Nanobody mutants against an LTXXQ motif family protein

The target is an LTXXQ motif family protein from Salinimicrobium: MVTINKTYKLLLLISIAFLTSAITYSQTRTQPEASQELQEAAKEQVEYWENELSLTAKQSLLMEHKIIEFVFKKDNVIQSNLDKKEKSRQLLELKELENRDMRDILTKPQFDRYLMLQEQKIQQQNTDN

The starting nanobody, numbered sequentially along its chain, is: DVQLVESGGGLVQAGGSLRLSCAASGFTSGDDTLYWGRQAPGKGREWVSGILVSTGRTAYASSVKGRFTISRDNAKNTLYLQMNNLKPEDTALYYCAKYDTHDWGKEYWGQGTQVTVSS

The predicted pose of the binder on its target:
């Protein structure tokens, strides 16, 4: 029997879909729903990290900024004309840059936990290709 | 270029209110974190409150939460700090700042506006 964790699978699909659809950039001014979706997706991700890392208010705000920044950068790679191998290489590079920026926001204990949880998330998630 | 110009500081009695303004230019929408900081005489800089330009989300230091309100006027590119129930320990040079989205650790600062709260 294929037991689907509806809640877990729904959260993963919603998070990915919000990130990709919210980057319809050129239409944000005429389509506020896309802007609302990005804001909600970023807020959900920050709430996860607030709970897992016990973020200060400053850290939460800065982390939300970085999540949104890297959503746009990842979407630019995904929407490019690059082949699959090059897209994968550039997405890995963006992940490394995101981790560097999170290191500057977080304390060392928080950052070590951030990396651990990110590894678990990567093992559970499929990225849209 | 990022330019940040604060105004609205002054002398006020404890329990009073003040509204600070920061005229900002040179940042792109959706990428920036704007914030208020302060520096009391002989002390280090303290982060007070911030707003995320892309979402409008706000956050506050525990020392000011419930008394201060940050807001932004998108059309005027102006950041505000409404300060209510002021206390003598709120006496400081208040400045607005912006994080650089391309070079972490690099921040842009205004000159600041002095707030003095008498007991």
């Amino acid at each position: 029997m294929v037991t689907i964790n509806k809640t877990y699978k729904l959260l993963l699909l919603i998070s990915i879909a919000f990130l990709t659809s919210a980057i319809t950039y050129s239409q944000t001014r005429t389509q506020p729903e896309a802007s609302q979706e990005l804001q909600e997706a970023a807020k959900e991700q920050v709430e996860y990290w607030e709970n897992e890392l016990s973020l200060t208010a400053k850290q939460s705000l800065l982390m939300e900024h970085k999540i949104i920044e890297f959503v746009f950068k990842k979407d630019n790679v995904i929407q490019s004309n690059l082949d699959k191998k090059e897209k994968s290489r550039q997405l890995l590079e963006l992940k490394e840059l995101e981790n560097r920026d999170m290191r500057d926001i977080l304390t060392k204990p928080q950052f070590d936990r951030y990396l651990m949880l990110q590894e678990q998330k990567i093992q559970q998630q499929n990225t849209d290709n | 270029d990022v330019q940040l110009v604060e105004s609205g500081g002054g002398l006020v009695q404890a329990g009073g209110s003040l509204r600070l303004s920061c005229a900002a230019s040179g940042f792109t929408s959706g990428d920036d974190t704007l914030y208020w900081g302060r520096q009391a005489p002989g002390k280090g800089r303290e982060w007070v409150s911030g707003i995320l330009v892309s979402t409008g989300r706000t956050a506050y230091a525990s020392s000011v939460k419930g008394r201060f309100t940050i807001s932004r006027d998108n059309a005027k590119n102006t950041l505000y700090l409404q300060m209510n129930n002021l206390k003598p320990e709120d006496t400081a040079l208040y400045y607005c700042a912006k994080y650089d989205t391309h070079d972490w650790g690099k921040e842009y600062w205004g000159q600041g506006t002095q707030v003095t709260v008498s007991s």

All structures and binding outcomes here are computed predictions, untested by experiment.

1. T55F replaces a CDR2 threonine that rests against target Gln39. Predicted affinity stays about the same. Phe55 also reaches target Ile68 and Phe72, but the added contacts bring no net gain, and the starting nanobody remains the baseline.

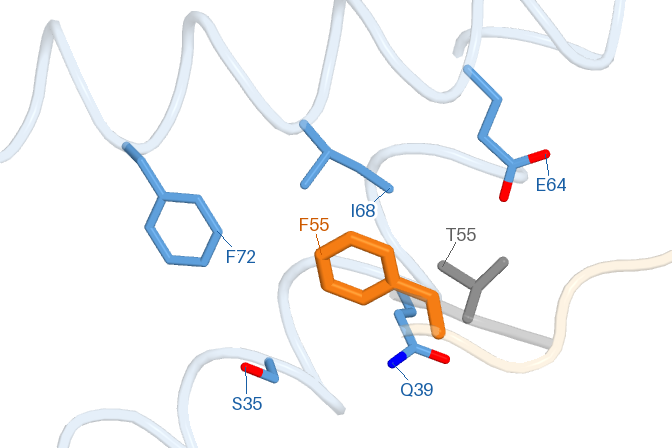
T55F is shown near target Gln39, Ile68 and Phe72, with the old side chain gray, the new one orange and target residues blue. Each close-up shows one of several predicted models, with close polar atoms joined by dashes; the text follows the consensus of the predictions, so the two can differ.

2. L52N/T55L/Y99W/T101Y alters CDR2 and CDR3. Leu52 touches target Leu61, Glu64 and His65, Thr55 meets target Gln39, Tyr99 contacts target Lys58 and Leu62, and Thr101 only grazes the target. The mutant is predicted to bind about as well and is set aside. Asn52 and Tyr101 hydrogen-bond to target His65 and the Leu62 backbone, respectively, but lost packing at 52 and a lost hydrogen bond at 99 may offset this.

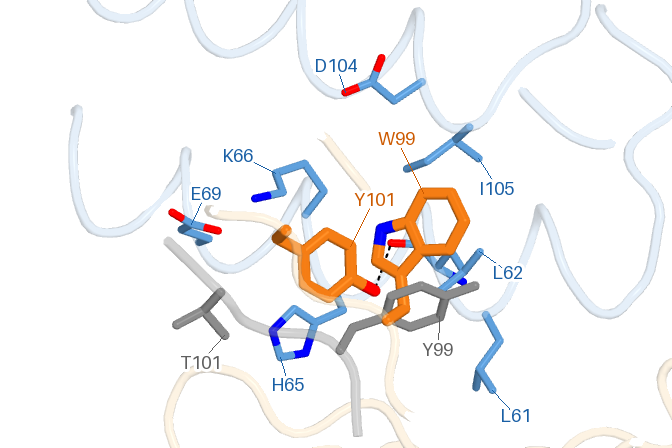
T101Y and Y99W are shown with target Leu62, His65, Lys66, Asp104 and Ile105.

3. L52I/R57S changes the same leucine and an arginine that forms salt bridges with target Glu50 and Glu64. The pair is expected to enhance affinity and becomes the baseline. Ile52 keeps the leucine's partners, Ser57 hydrogen-bonds to target Glu64, and binder Glu107 gains a salt bridge to target Lys58. The arginine's salt bridges thus appear dispensable.

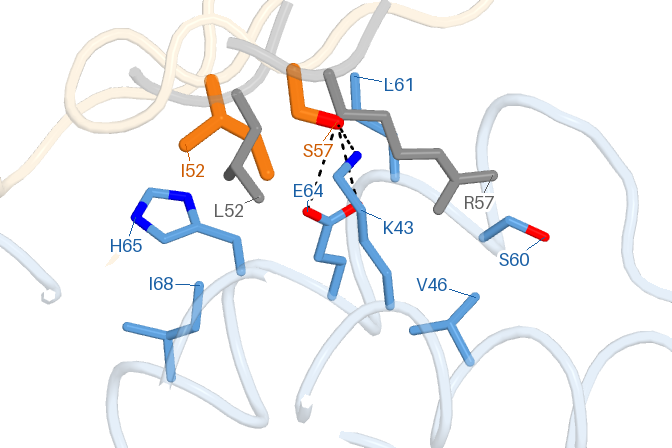
L52I/R57S is shown with target Leu61, Glu64 and His65.

4. I52L restores leucine where isoleucine touches target Leu61, Glu64 and His65. This mutant is predicted to bind worse, so Ile52 stays. The partners are unchanged, suggesting that isoleucine's branching fits the helix better and contributes to the preceding gain.

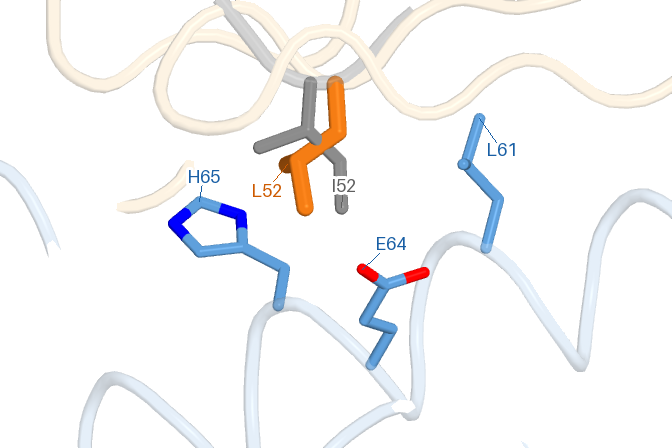
I52L is shown against target Leu61, Glu64 and His65.

5. E107M replaces the CDR3 glutamate paired with target Lys58. It is expected to reduce affinity greatly and is dropped. No reliable binding arrangement emerges. Because methionine is uncharged, loss of the salt bridge is the likely cause.

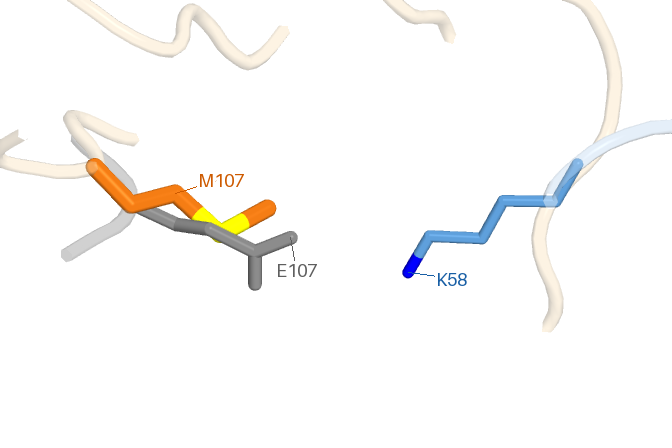
E107M is overlaid on the baseline pose beside target Lys58.

6. W104K replaces a CDR3 tryptophan that now only brushes target Asp104. The mutant is predicted to bind better and is carried forward. Binder Lys104 touches that aspartate just as lightly, so the contacts do not explain the gain.

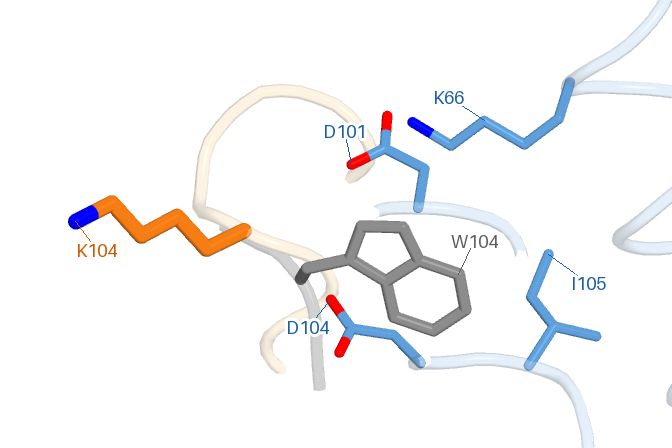
W104K is shown with target Lys66, Asp101, Asp104 and Ile105.

7. Y99K removes a ring lying against target Leu62. The mutation is expected to reduce affinity, and Tyr99 stays. Lys99 still reaches that leucine, but a flexible, charged chain probably covers a hydrophobic surface less well than a ring does.

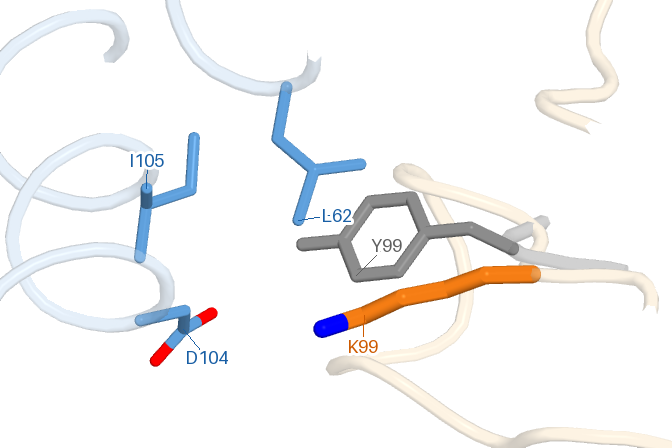
Y99K is shown with target Leu62, Asp104 and Ile105.

8. T101S/K104D changes a threonine that skims target His65, Lys66 and Glu69, and the lysine near target Asp104. Predicted affinity is essentially unchanged, and the baseline stands. Ser101 hydrogen-bonds to target Lys66, while the new aspartate approaches the like charge of target Asp104. These effects may cancel, or both may be small.

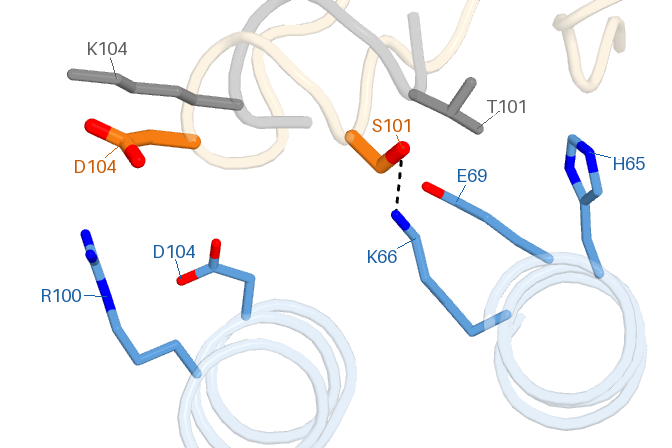
T101S/K104D is shown with target His65, Lys66, Glu69 and Asp104.

9. T28A/D31S/T33R/Y35R alters CDR1. Thr33 touches target Leu61 and Leu62 and hydrogen-bonds to target His65; binder Asp31 and Tyr35 make marginal contacts, and Thr28 no lasting ones. The mutant is predicted to bind far worse and is discarded. It cannot be placed reliably on the target. Two arginines may crowd the helix or repel target Lys58, though no single mutation can be blamed.

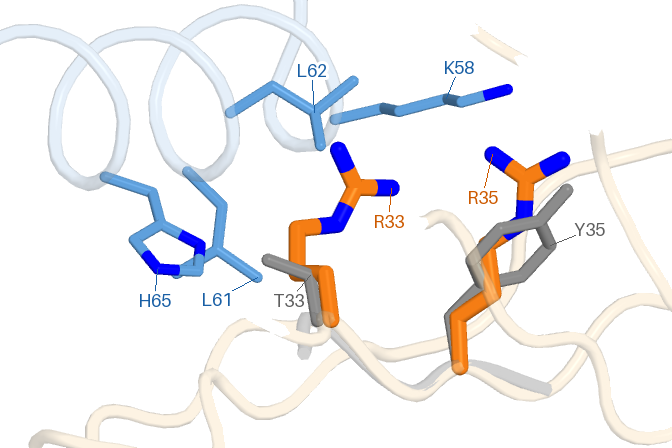
T33R and Y35R are overlaid on the baseline pose with target Lys58, Leu61, Leu62 and His65.

10. D31N/I52Y/T101S/K104F changes three residues in light contact, plus the isoleucine against target Leu61, Glu64 and His65. The set is expected to enhance affinity and becomes the baseline. The pose shifts: Tyr52 extends to target Ile68, Asn31 meets target Gln31 and makes a backbone hydrogen bond to target His65, and Phe104 covers target Leu62, His65, Lys66 and Ile105. On the binder, Ser101 stays peripheral, Glu107 loses its salt bridge in this model, and Thr55 gains a hydrogen bond to target Glu64. Broader aromatic packing may help, but the credit belongs to the whole set.

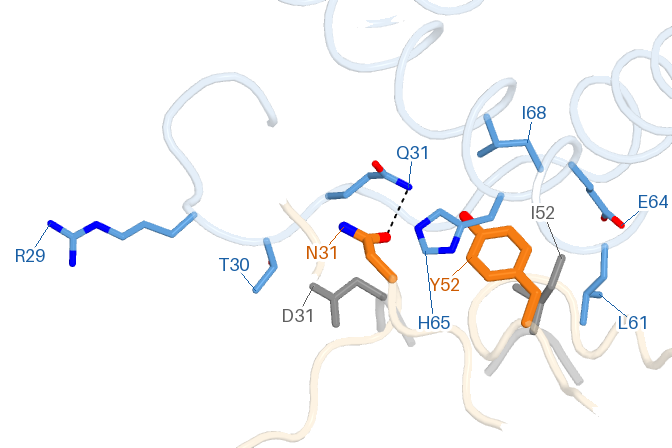
I52Y and D31N are shown with target Gln31, Leu61, Glu64, His65 and Ile68.

11. S54H enlarges a CDR2 serine that grazes target Gln31. Little change in affinity is expected, so Ser54 stays. His54 contacts target Gln31 and Glu33 and hydrogen-bonds to the backbone of target Pro32 and Ala34. These bonds may only repay the cost of taking polar groups out of water.

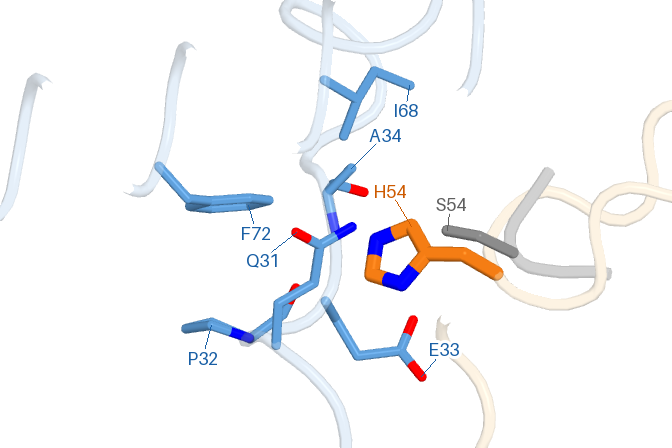
S54H is shown with target Gln31, Pro32, Glu33 and Ala34.

12. S54L replaces the same serine near target Gln31. This mutant is predicted to bind better and becomes the baseline. Leu54 nestles against target Glu33, Ala34 and Phe72, while binder Tyr99 gains contact with target His65 and Lys66. A hydrophobic side chain seems to suit this spot between loop and helix better than a polar one.

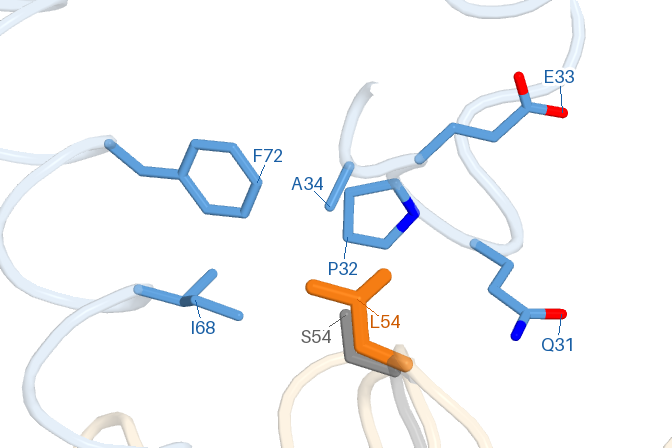
S54L is shown with target Glu33, Ala34 and Phe72.

13. G30S/Y52F/Y99S/G105K changes two glycines at the interface's edge, Tyr52 against target Leu61, Glu64, His65 and Ile68, and Tyr99 against target Leu62, His65 and Lys66. The combination is expected to reduce affinity sharply and is dropped. Phe52 misses target Ile68, and Ser30 and Ser99 hold no lasting contact. Lost aromatic packing probably outweighs a new salt bridge from Lys105 to target Asp104.

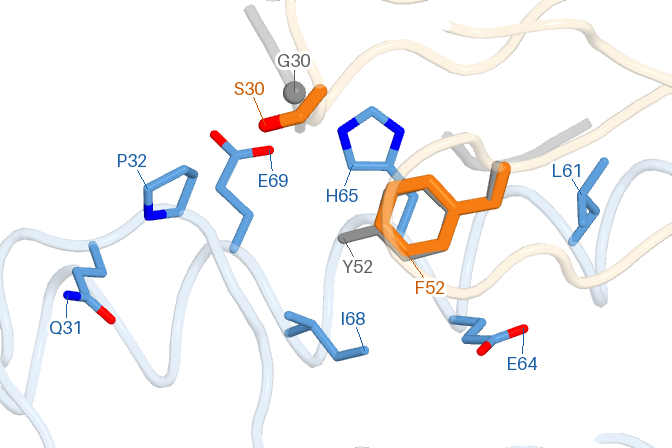
Y52F and G30S are shown with target Gln31, Leu61, Glu64, His65 and Ile68.

14. T55Y/A59I enlarges Thr55, which touches target Gln39 and hydrogen-bonds to target Glu64, and Ala59, which sits against target Ala57 and Leu61. Far worse binding is predicted, and the baseline holds. No dependable complex is obtained. Since binder position 55 tolerates phenylalanine in the starting nanobody, crowding at 59 is plausible, though losing the threonine's newer hydrogen bond could also matter.

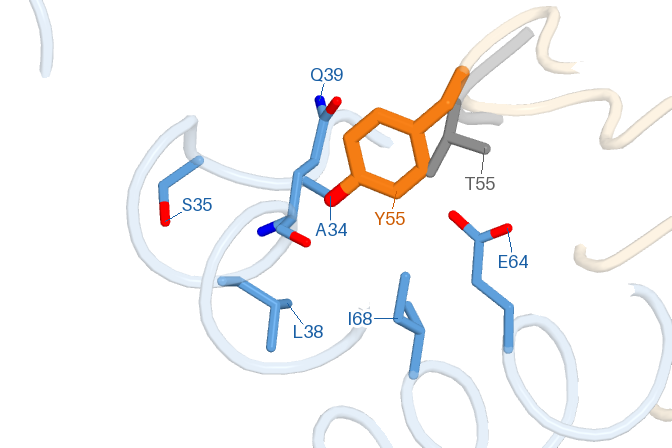
T55Y is overlaid on the baseline pose with target Gln39, Glu64 and Ile68.

15. G30S/Y52F/Y99R/S101P changes both tyrosines that contact target His65, along with the binder's peripheral Gly30 and Ser101. The mutant is predicted to bind much worse and is not kept. Phe52 loses target Glu64 and Ile68, binder Thr55 loses its hydrogen bond, Pro101 meets target His65, and Arg99 lies near target Lys58. Charge repulsion and thinner CDR2 contacts may both contribute.

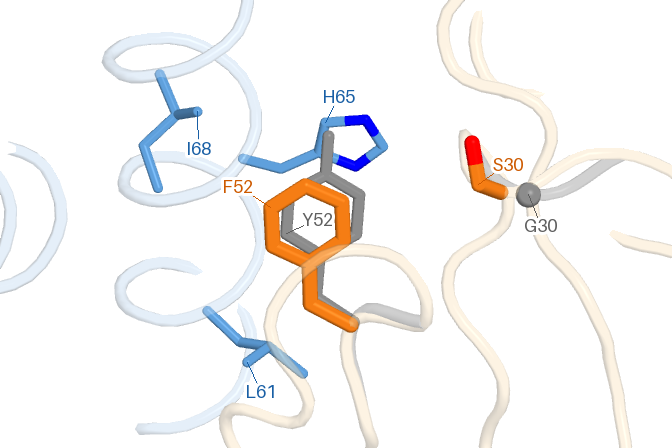
Y52F and G30S are shown with target Leu61, His65 and Ile68, with the baseline binder overlaid on the new pose.

16. L54D/S57D replaces the leucine against target Glu33, Ala34 and Phe72, and the serine bonded to target Glu64. The pair is expected to reduce affinity greatly and is rejected. The mutant's placement is uncertain, but both carboxylates would probably face target glutamates and be repelled.

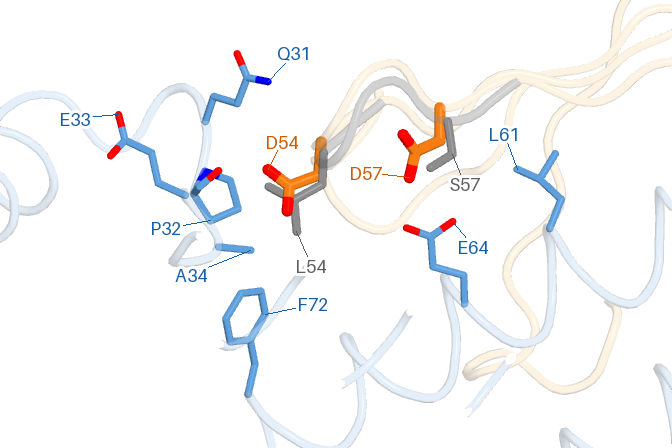
L54D/S57D is overlaid on the baseline pose with target Glu33, Glu64 and Phe72.

17. Y52K/T58D replaces the tyrosine spanning target Leu61 to Ile68 and a threonine that brushes target Leu61. This mutant is predicted to bind far worse, leaving the baseline in place. There is no trustworthy pose to inspect, but losing the ring and placing charges near hydrophobic residues are likely costs.

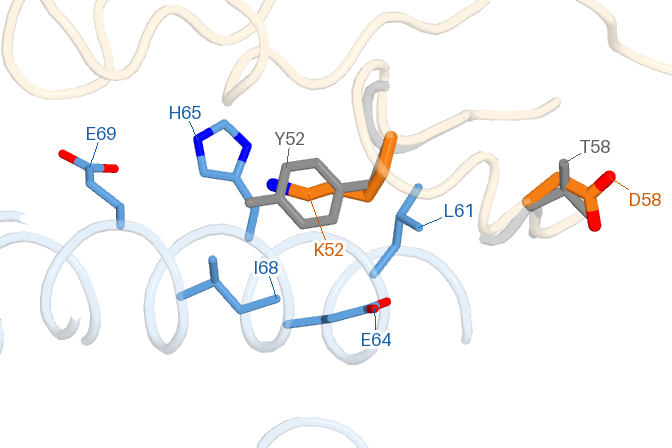
Y52K/T58D is overlaid on the baseline pose with target Leu61, Glu64, His65 and Ile68.

The best design is mutant 12, which carries D31N/L52Y/S54L/R57S/T101S/W104F and is predicted to bind far better than the starting nanobody: DVQLVESGGGLVQAGGSLRLSCAASGFTSGNDTLYWGRQAPGKGREWVSGIYVLTGSTAYASSVKGRFTISRDNAKNTLYLQMNNLKPEDTALYYCAKYDSHDFGKEYWGQGTQVTVSS

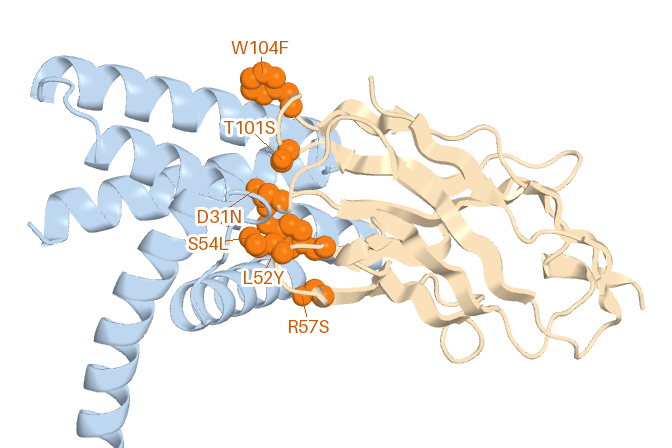
The final complex is shown with the target pale blue, the binder pale orange and side chains that differ from the start as orange spheres.

Against this target, the predictions favor a binder that covers the helical face from target Ala57 to Phe72 with aromatic and hydrophobic side chains. Tyrosine suits binder position 52, over target Leu61, Glu64, His65 and Ile68, and an aromatic ring suits 99, over target Leu62, His65 and Lys66. Leucine is favored at binder position 54, reaching target Phe72 and the nearby loop. Preferences at binder positions 101 and 104 are less clear; Phe104 ends up against target Asp101.

Polar contacts surround this core. Binder Thr33 and Asn31 hydrogen-bond to target His65, the latter through a backbone bond, and the small hydroxyl side chains of Thr55 and Ser57 engage target Glu64. An acidic residue is favored at binder position 107, where the final design again pairs it with target Lys58. The predictions argue against lysine at binder position 99 and removal of the charge at 107. With less certainty, because these mutations come in groups, they also disfavor arginine at 33, 35 or 99, serine at 99, phenylalanine or lysine at 52, aspartate at 54 and 57, and enlarging 55 and 59 together.